# Mutating a nanobody against an XRE-family helix-turn-helix domain

The target is the XRE-family HTH domain of a DNA-binding transcriptional regulator from Halarsenatibacter silvermanii.

Target sequence: MYYYYQKNRLDNLIKHRVERGLTQQDMADYLGMGRSTYQRKEYGENQFLLNESIILMLFFGEPFMDLFGDLFESFARMEVDKNS

Starting nanobody, numbered sequentially along the chain: QVQLVESGGGSVQAGGSLRLSCAASGSTFRTSGMGWFRQAPGKEREGVAALNRIGGSTYYANSVKGRFTVSLDNAKNTVYLQMNSLKPEDTALYYCAAAISLRTLLGGDESRIYWGQGTQVTVSA

Modelled complex:
Amino acid sequence: MYYYYQKNRLDNLIKHRVERGLTQQDMADYLGMGRSTYQRKEYGENQFLLNESIILMLFFGEPFMDLFGDLFESFARMEVDKNS
Amino acid sequence: QVQLVESGGGSVQAGGSLRLSCAASGSTFRTSGMGWFRQAPGKEREGVAALNRIGGSTYYANSVKGRFTVSLDNAKNTVYLQMNSLKPEDTALYYCAAAISLRTLLGGDESRIYWGQGTQVTVSA
Repeated sequence: MYYYYQKNRLDNLIKHRVERGLTQQDMADYLGMGRSTYQRKEYGENQFLLNESIILMLFFGEPFMDLFGDLFESFARMEVDKNS
Repeated sequence: QVQLVESGGGSVQAGGSLRLSCAASGSTFRTSGMGWFRQAPGKEREGVAALNRIGGSTYYANSVKGRFTVSLDNAKNTVYLQMNSLKPEDTALYYCAAAISLRTLLGGDESRIYWGQGTQVTVSA
């Protein structure tokens, strides 16, 4: 299996944040990072660390797929199972 | 849906010590900023000491630096205020408060802050 990463905005995460009336600054403050750093991660330009993703799951009370399911659309598969 | 219950208030002579406790319950994971405010009669409520659970930043009002210590027991969801070298000026109703972050807690928007009922601290000369 060979994967290509494609940038993808985390629309489900954005929806959950906005529904609670929270700004990107609020989430950045909560996670201990800068607002622009949070924004880039939320927009799929950078990725959240695993521990940050777990904290967000606990914060929102949502399963991984309900927050980060957009990430599955960020990858394409290519078959690489051949003798070299 | 955070509930805060203060305890440990009381009367003490100047130079004495008290330890306030604030037990938090409900959706406490969502409130990284926790701390203490106080209000003396006829005065505005003011921040005393506060912390972030995440990152560990702290705040102390200048009037209490070196005398008061805020701390957290994550296992008990309880924030403490250790008050040493108490002065009559420290007499006030002390409130526990919680918010999403320390910045929000200190930012002045009371609609974004969960408040406890308050516990009275009285320091006699």

All structures and binding outcomes here are computer predictions, not measurements.

## R30A

Changing Arg30 in the binder's CDR1 to alanine is computed to be unfavorable. The arginine packs on target Phe59 and hydrogen-bonds to its backbone, despite lying near the like charge of target Arg20. Alanine lacks that reach, and the candidate has no reliable pose, suggesting that the starting design depends on this anchor.

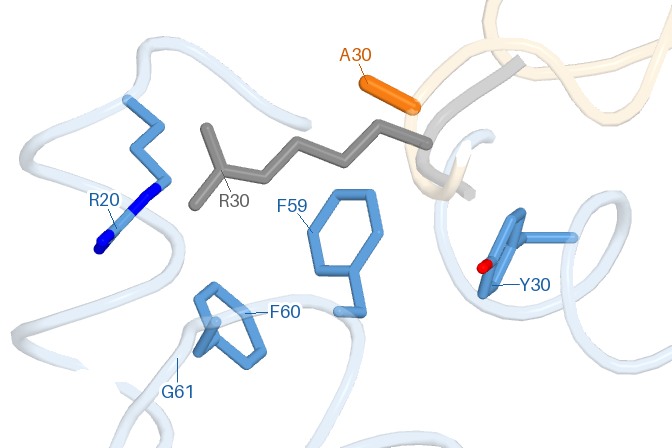
R30A near target Arg20, Tyr30 and Phe59, with the old side chain gray, the new one orange and target residues blue. In every panel, a dashed line is a polar contact in that particular model; the text counts only contacts that most of the models share.

## I54F and S101L

This pair is computed to be unfavorable. In the starting design, CDR2's Ile54 rests on target Tyr30 and Leu31, and CDR3's Ser101 on target Asp29. Both replacements add bulk, and the model cannot place the candidate with confidence. Crowding at either site could be responsible.

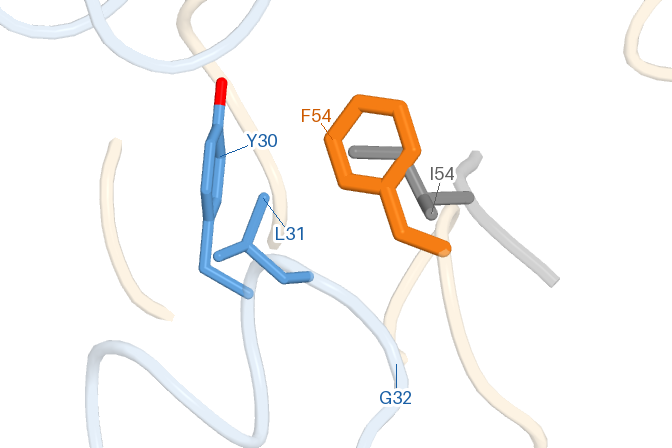
I54F beside target Tyr30, Leu31 and Gly32.

## R103Y

Tyrosine at binder position 103, in CDR3, is computed to be unfavorable. Arg103 packs against target Asp29 and forms a salt bridge with it. A neutral ring cannot supply that charge pairing, which probably explains why no dependable pose emerges.

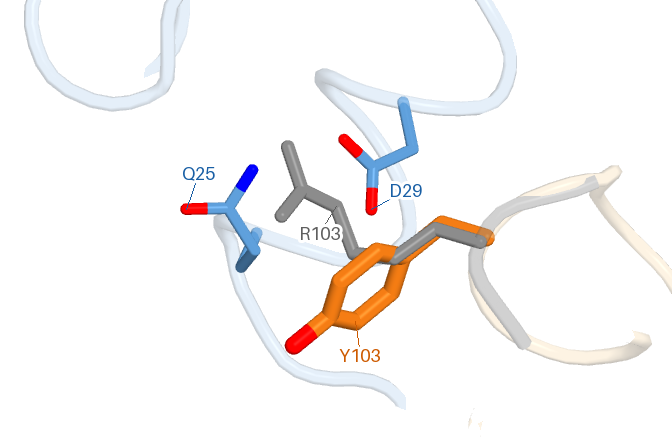
R103Y overlaid on the earlier pose, near target Gln25 and Asp29.

## R30S and R103Y

Together, these mutations are computed to be unfavorable. They remove the binder arginines that hold target Phe59 and Asp29, and the pose is uncertain. R103Y already does this alone, so little can be learned about the serine.

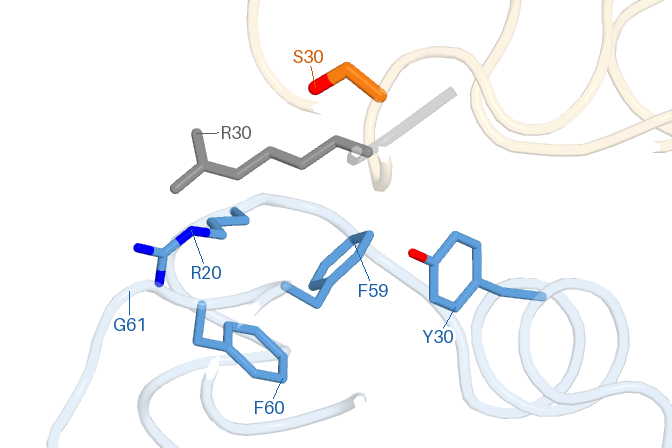
R30S overlaid on the earlier pose, near target Arg20, Tyr30 and Phe59.

## M34I and I100F

This candidate is computed to be strongly favorable. CDR3's Phe100 keeps the isoleucine's contacts with target Asp26, Tyr30 and Phe59, and also reaches Leu22. Binder Ser32 and Asn52 gain hydrogen bonds to the backbone of target Tyr30 and Asp29, respectively, while binder Arg112 loses its salt bridge to target Asp26.

The broad ring plausibly fills this largely hydrophobic patch better. CDR1's position 34 makes no lasting target contact before or after, but could act indirectly, so the credit cannot be divided. Both mutations carry forward as the current lead.

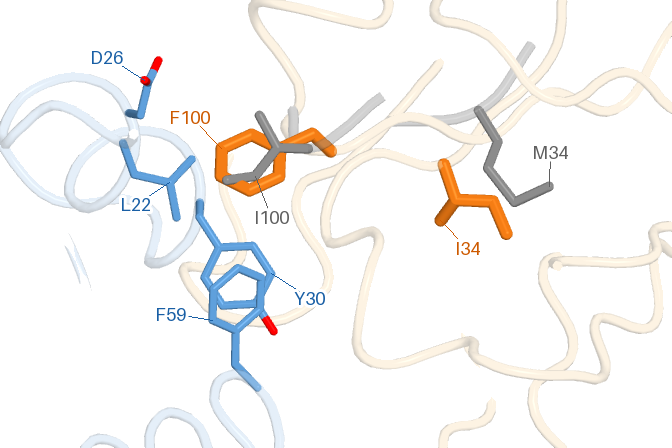
I100F and M34I, with target Leu22, Asp26, Tyr30 and Phe59.

## R30N, S32A and G55E

Against the current lead, the combination is computed to be unfavorable. Binder Asn30 only grazes target Arg20 and Phe59, giving up the arginine's hydrogen bond and packing. Binder Ala32 still rests on target Tyr30 but has no hydroxyl to bond to its backbone. CDR2's Glu55 packs on target Leu31 and Gly32, which glycine scarcely reached, while binder Ile54 loses Leu31. The losses seem to outweigh the new packing.

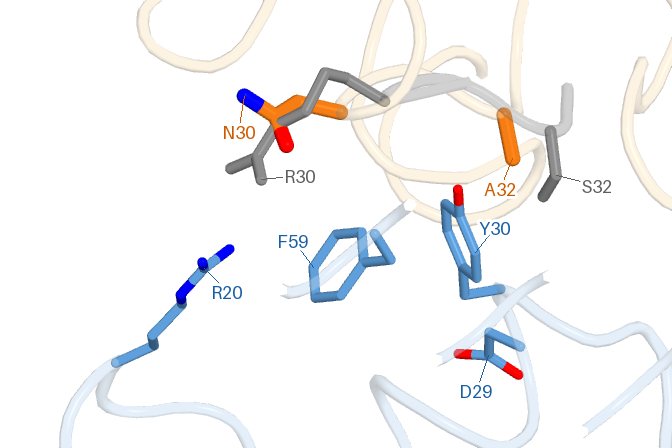
R30N and S32A, with target Arg20, Asp29, Tyr30 and Phe59.

## N52I, G55P and R103T

These mutations are computed to be strongly unfavorable, leaving no credible pose. Isoleucine cannot reproduce the hydrogen bonds from CDR2's Asn52 to the backbone of target Asp29 and Tyr30, and threonine cannot replace binder Arg103's salt bridge. Proline may also distort CDR2 beside target Leu31 and Gly32. Any of these could contribute.

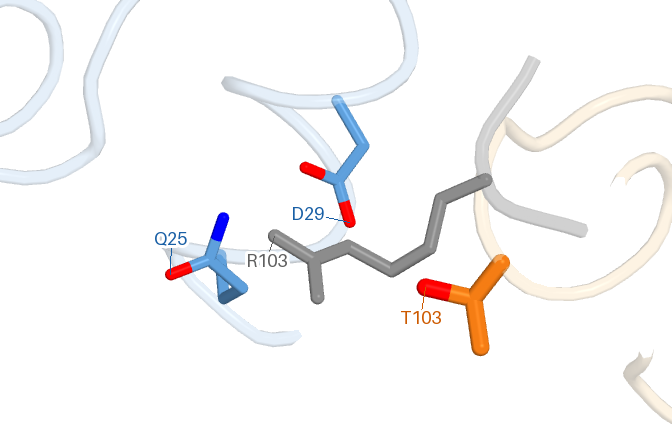
R103T overlaid on the earlier pose, near target Gln25 and Asp29.

## F29M, G55R and I113V

The computed effect of this set is favorable. CDR1's Met29 preserves the phenylalanine's packing on target Leu58 and its backbone hydrogen bond to target Tyr30. Binder Arg55 packs on target Gly32, where glycine made only glancing contact. CDR3's position 113 has no steady contact with either side chain. The added reach of Arg55 is a plausible cause, though it is not isolated. All three mutations enter the current lead.

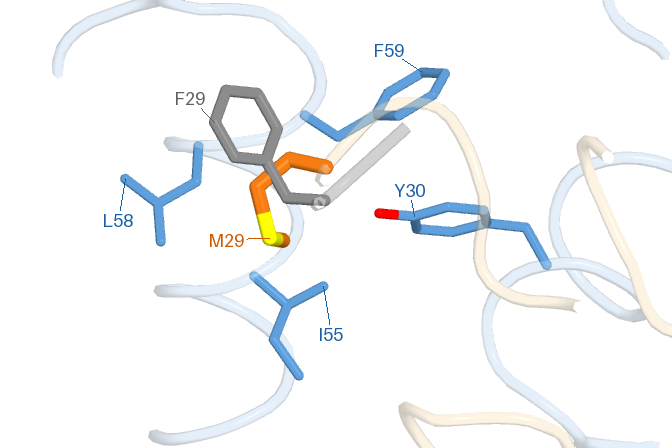
F29M beside target Tyr30, Ile55, Leu58 and Phe59.

## M29I, N52R and S101V

This trio is computed to be highly unfavorable, and the model finds no convincing pose. Branched side chains replace binder Met29 against target Leu58 and binder Ser101 against target Asp29. A long arginine replaces binder Asn52, whose short amide bonds to the target backbone. Poor fit is conceivable at each site.

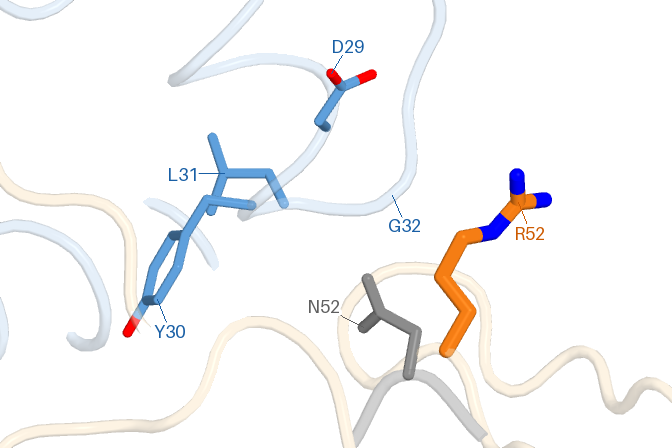
N52R overlaid on the earlier pose, near target Asp29, Tyr30, Leu31 and Gly32.

## N52G and R103K

The computed result for this pair is unfavorable. Binder Lys103 retains both the packing and the salt bridge with target Asp29, and binder Arg30 gains packing on target Phe59. Binder Gly52, however, loses the hydrogen bonds to the backbone of target Asp29 and Tyr30. That points to the missing amide, although a cost from lysine cannot be excluded.

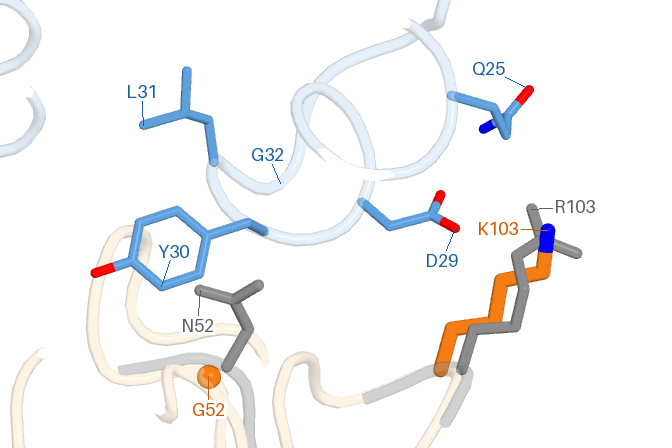
R103K and N52G, with target Gln25, Asp29, Tyr30 and Gly32.

## S101V

On its own, S101V is computed to be strongly unfavorable. Binder Ser101 lies against target Asp29, and with valine the pose becomes unreliable. A branched, nonpolar group is probably too bulky beside this acidic residue. This mutation could by itself account for the result of the earlier trio containing it.

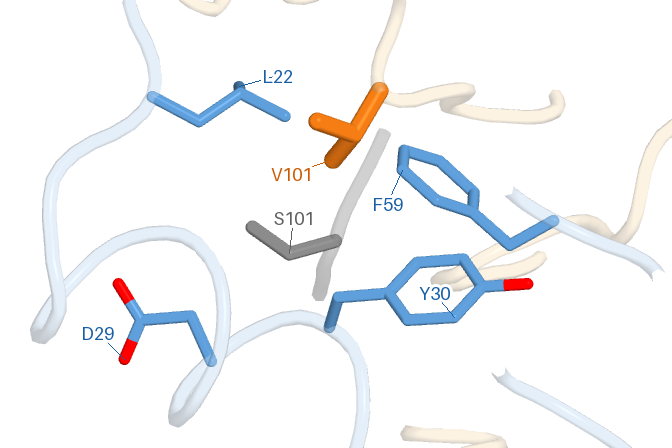
S101V overlaid on the earlier pose, near target Leu22, Asp29, Tyr30 and Phe59.

## F100W and S101A

These neighboring mutations are computed to be unfavorable. Binder Trp100 covers the same target residues as phenylalanine and adds a hydrogen bond to the backbone of target Asp26. Binder Ala101 still packs on target Asp29, and binder Arg30 gains packing on target Phe59, but binder Asn52 loses its bond to the Asp29 backbone. The larger ring or the missing hydroxyl may shift the loops enough to cancel the gains.

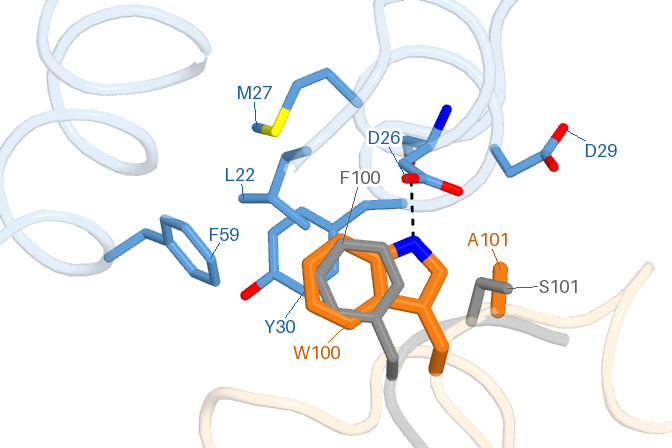
F100W and S101A, with target Leu22, Asp26, Asp29, Tyr30 and Phe59.

## R30A in the current lead

This time R30A is computed to be favorable. Binder Arg30 now only brushes target Tyr30 and Phe59, as does the alanine, so little is given up. Elsewhere, binder Arg55 gains a hydrogen bond to the backbone of target Leu31.

The arginine that anchored the starting design seems dispensable now that other contacts hold the pose, and removing it may ease repulsion from target Arg20. A mutation's effect depends on its background. Ala30 joins the current lead.

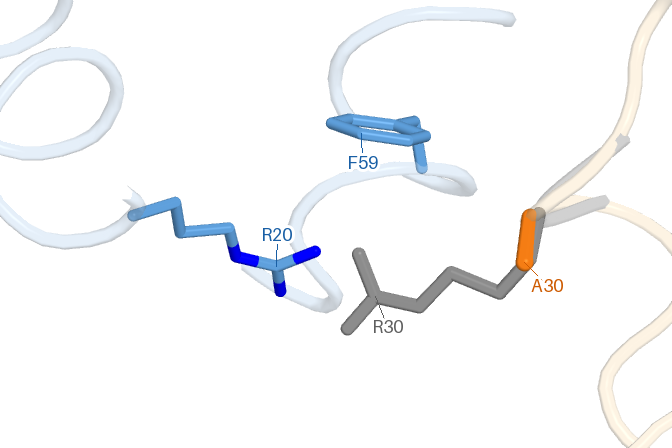
R30A near target Arg20 and Phe59.

## R55Y and F100D

This pairing is computed to be strongly unfavorable, with no trustworthy pose. In the current lead, binder Arg55 bonds to the backbone of target Leu31 and Gly32 and forms a salt bridge with target Glu52, a network tyrosine cannot reproduce. Binder Asp100 trades the aromatic ring for a negative charge near target Asp26. Both changes are likely costly.

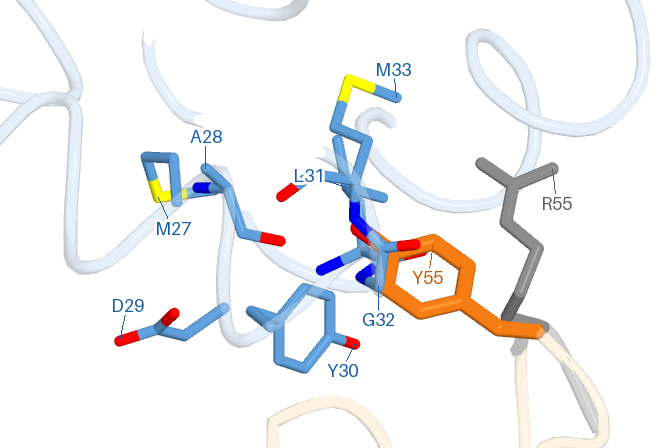
R55Y overlaid on the earlier pose, near target Tyr30, Leu31, Gly32 and Met33.

## N52S, F100Y and R103K

Though chemically conservative, these mutations are computed to be highly unfavorable, and the pose is unresolved. Binder Ser52 may be too short to reach the backbone of target Asp29 and Tyr30, while binder Tyr100 brings a hydroxyl into the patch around target Leu22 and Phe59. Binder Lys103 kept its salt bridge earlier, making it a less obvious suspect.

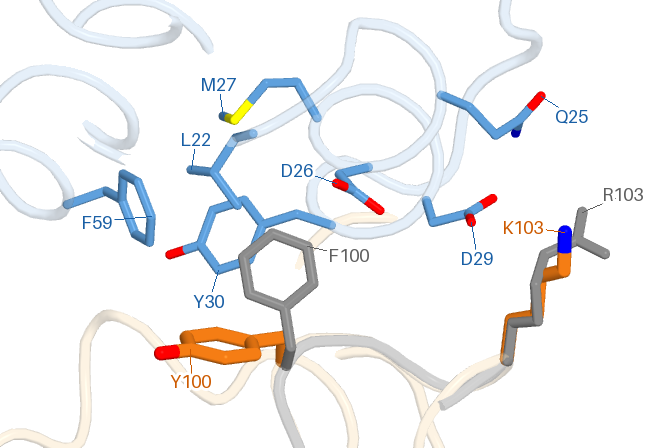
F100Y and R103K overlaid on the earlier pose, near target Leu22, Asp26, Asp29, Tyr30 and Phe59.

## A30F and S32Y

Adding these rings to CDR1 is computed to be strongly unfavorable. Binder Ala30 only skims the target, whereas binder Ser32 packs on target Tyr30 and bonds to its backbone. The model cannot settle on a pose, perhaps because a ring will not fit where the serine sits so close.

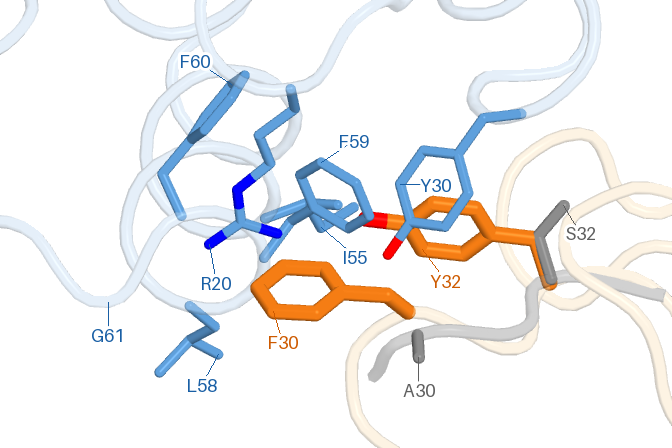
S32Y and A30F overlaid on the earlier pose, near target Arg20, Tyr30, Leu58 and Phe59.

## I54T, R55Q and F100H

Here the computed outcome is very unfavorable, again without a reliable pose. Threonine offers less hydrophobic surface where binder Ile54 packs on target Leu31 and Ile55. Glutamine removes the binder's charge opposite target Glu52, and histidine is smaller and more polar than binder Phe100. Their separate effects are unknown.

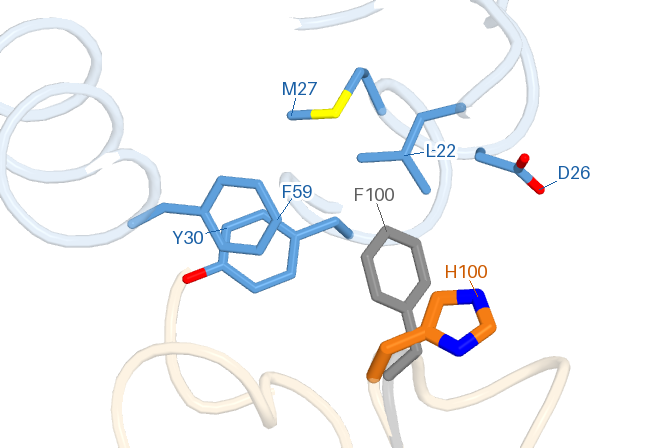
F100H overlaid on the earlier pose, near target Leu22, Asp26, Tyr30 and Phe59.

## S32Y and S101R

Replacing both serines is computed to be strongly unfavorable, and no dependable placement results. Binder Ser32 and Ser101 sit against target Tyr30 and Asp29, respectively. Arginine might seem a natural partner for Asp29, but space at one or both sites probably matters more than charge.

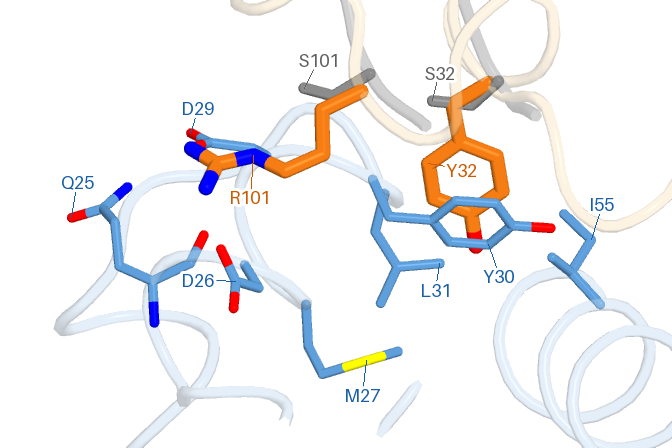
S101R and S32Y overlaid on the earlier pose, near target Asp26, Asp29, Tyr30 and Leu31.

## What this target wants from a binder

The best design carries F29M, R30A, M34I, G55R, I100F and I113V. It is computed to be far more favorable than the start, although its predicted interface is only moderately confident.

Final sequence: QVQLVESGGGSVQAGGSLRLSCAASGSTMATSGIGWFRQAPGKEREGVAALNRIRGSTYYANSVKGRFTVSLDNAKNTVYLQMNSLKPEDTALYYCAAAFSLRTLLGGDESRVYWGQGTQVTVSA

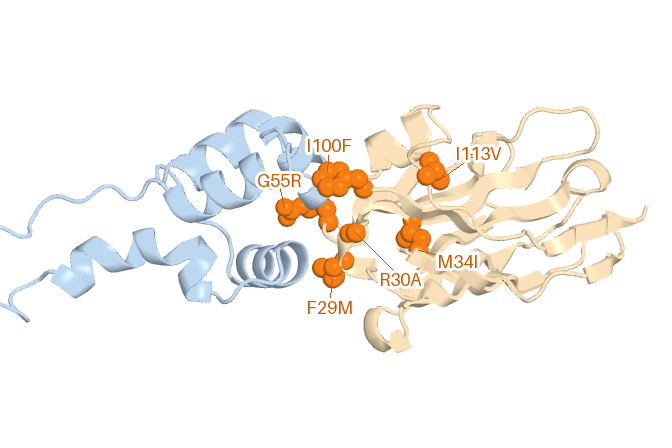
The final complex, with the target pale blue, the binder pale orange and side chains that differ from the start as orange spheres.

The predictions favor hydrophobic packing combined with hydrogen bonds to the target's backbone. Binder Phe100 covers target Leu22, Asp26, Tyr30 and Phe59, binder Met29 meets target Leu58, and binder Ile54 rests on target Leu31 and Ile55. Short polar side chains, binder Ser32 and Asn52, engage the backbone around target Asp29 and Tyr30.

They also favor positive charges opposite the target's acidic residues: binder Arg103 for Asp29, and binder Arg55 for Glu52 and the backbone of Leu31 and Gly32. Binder position 101 appears to need a small side chain, preferably serine, and alanine suits position 30 once the other contacts are established.

The predictions argue against bulk at binder positions 32 and 101, polar replacements for Phe100, removing the Asn52 amide, and neutralizing Arg55 or Arg103. Most of these cautions come from combined mutations, with only S101V and R103Y tested alone.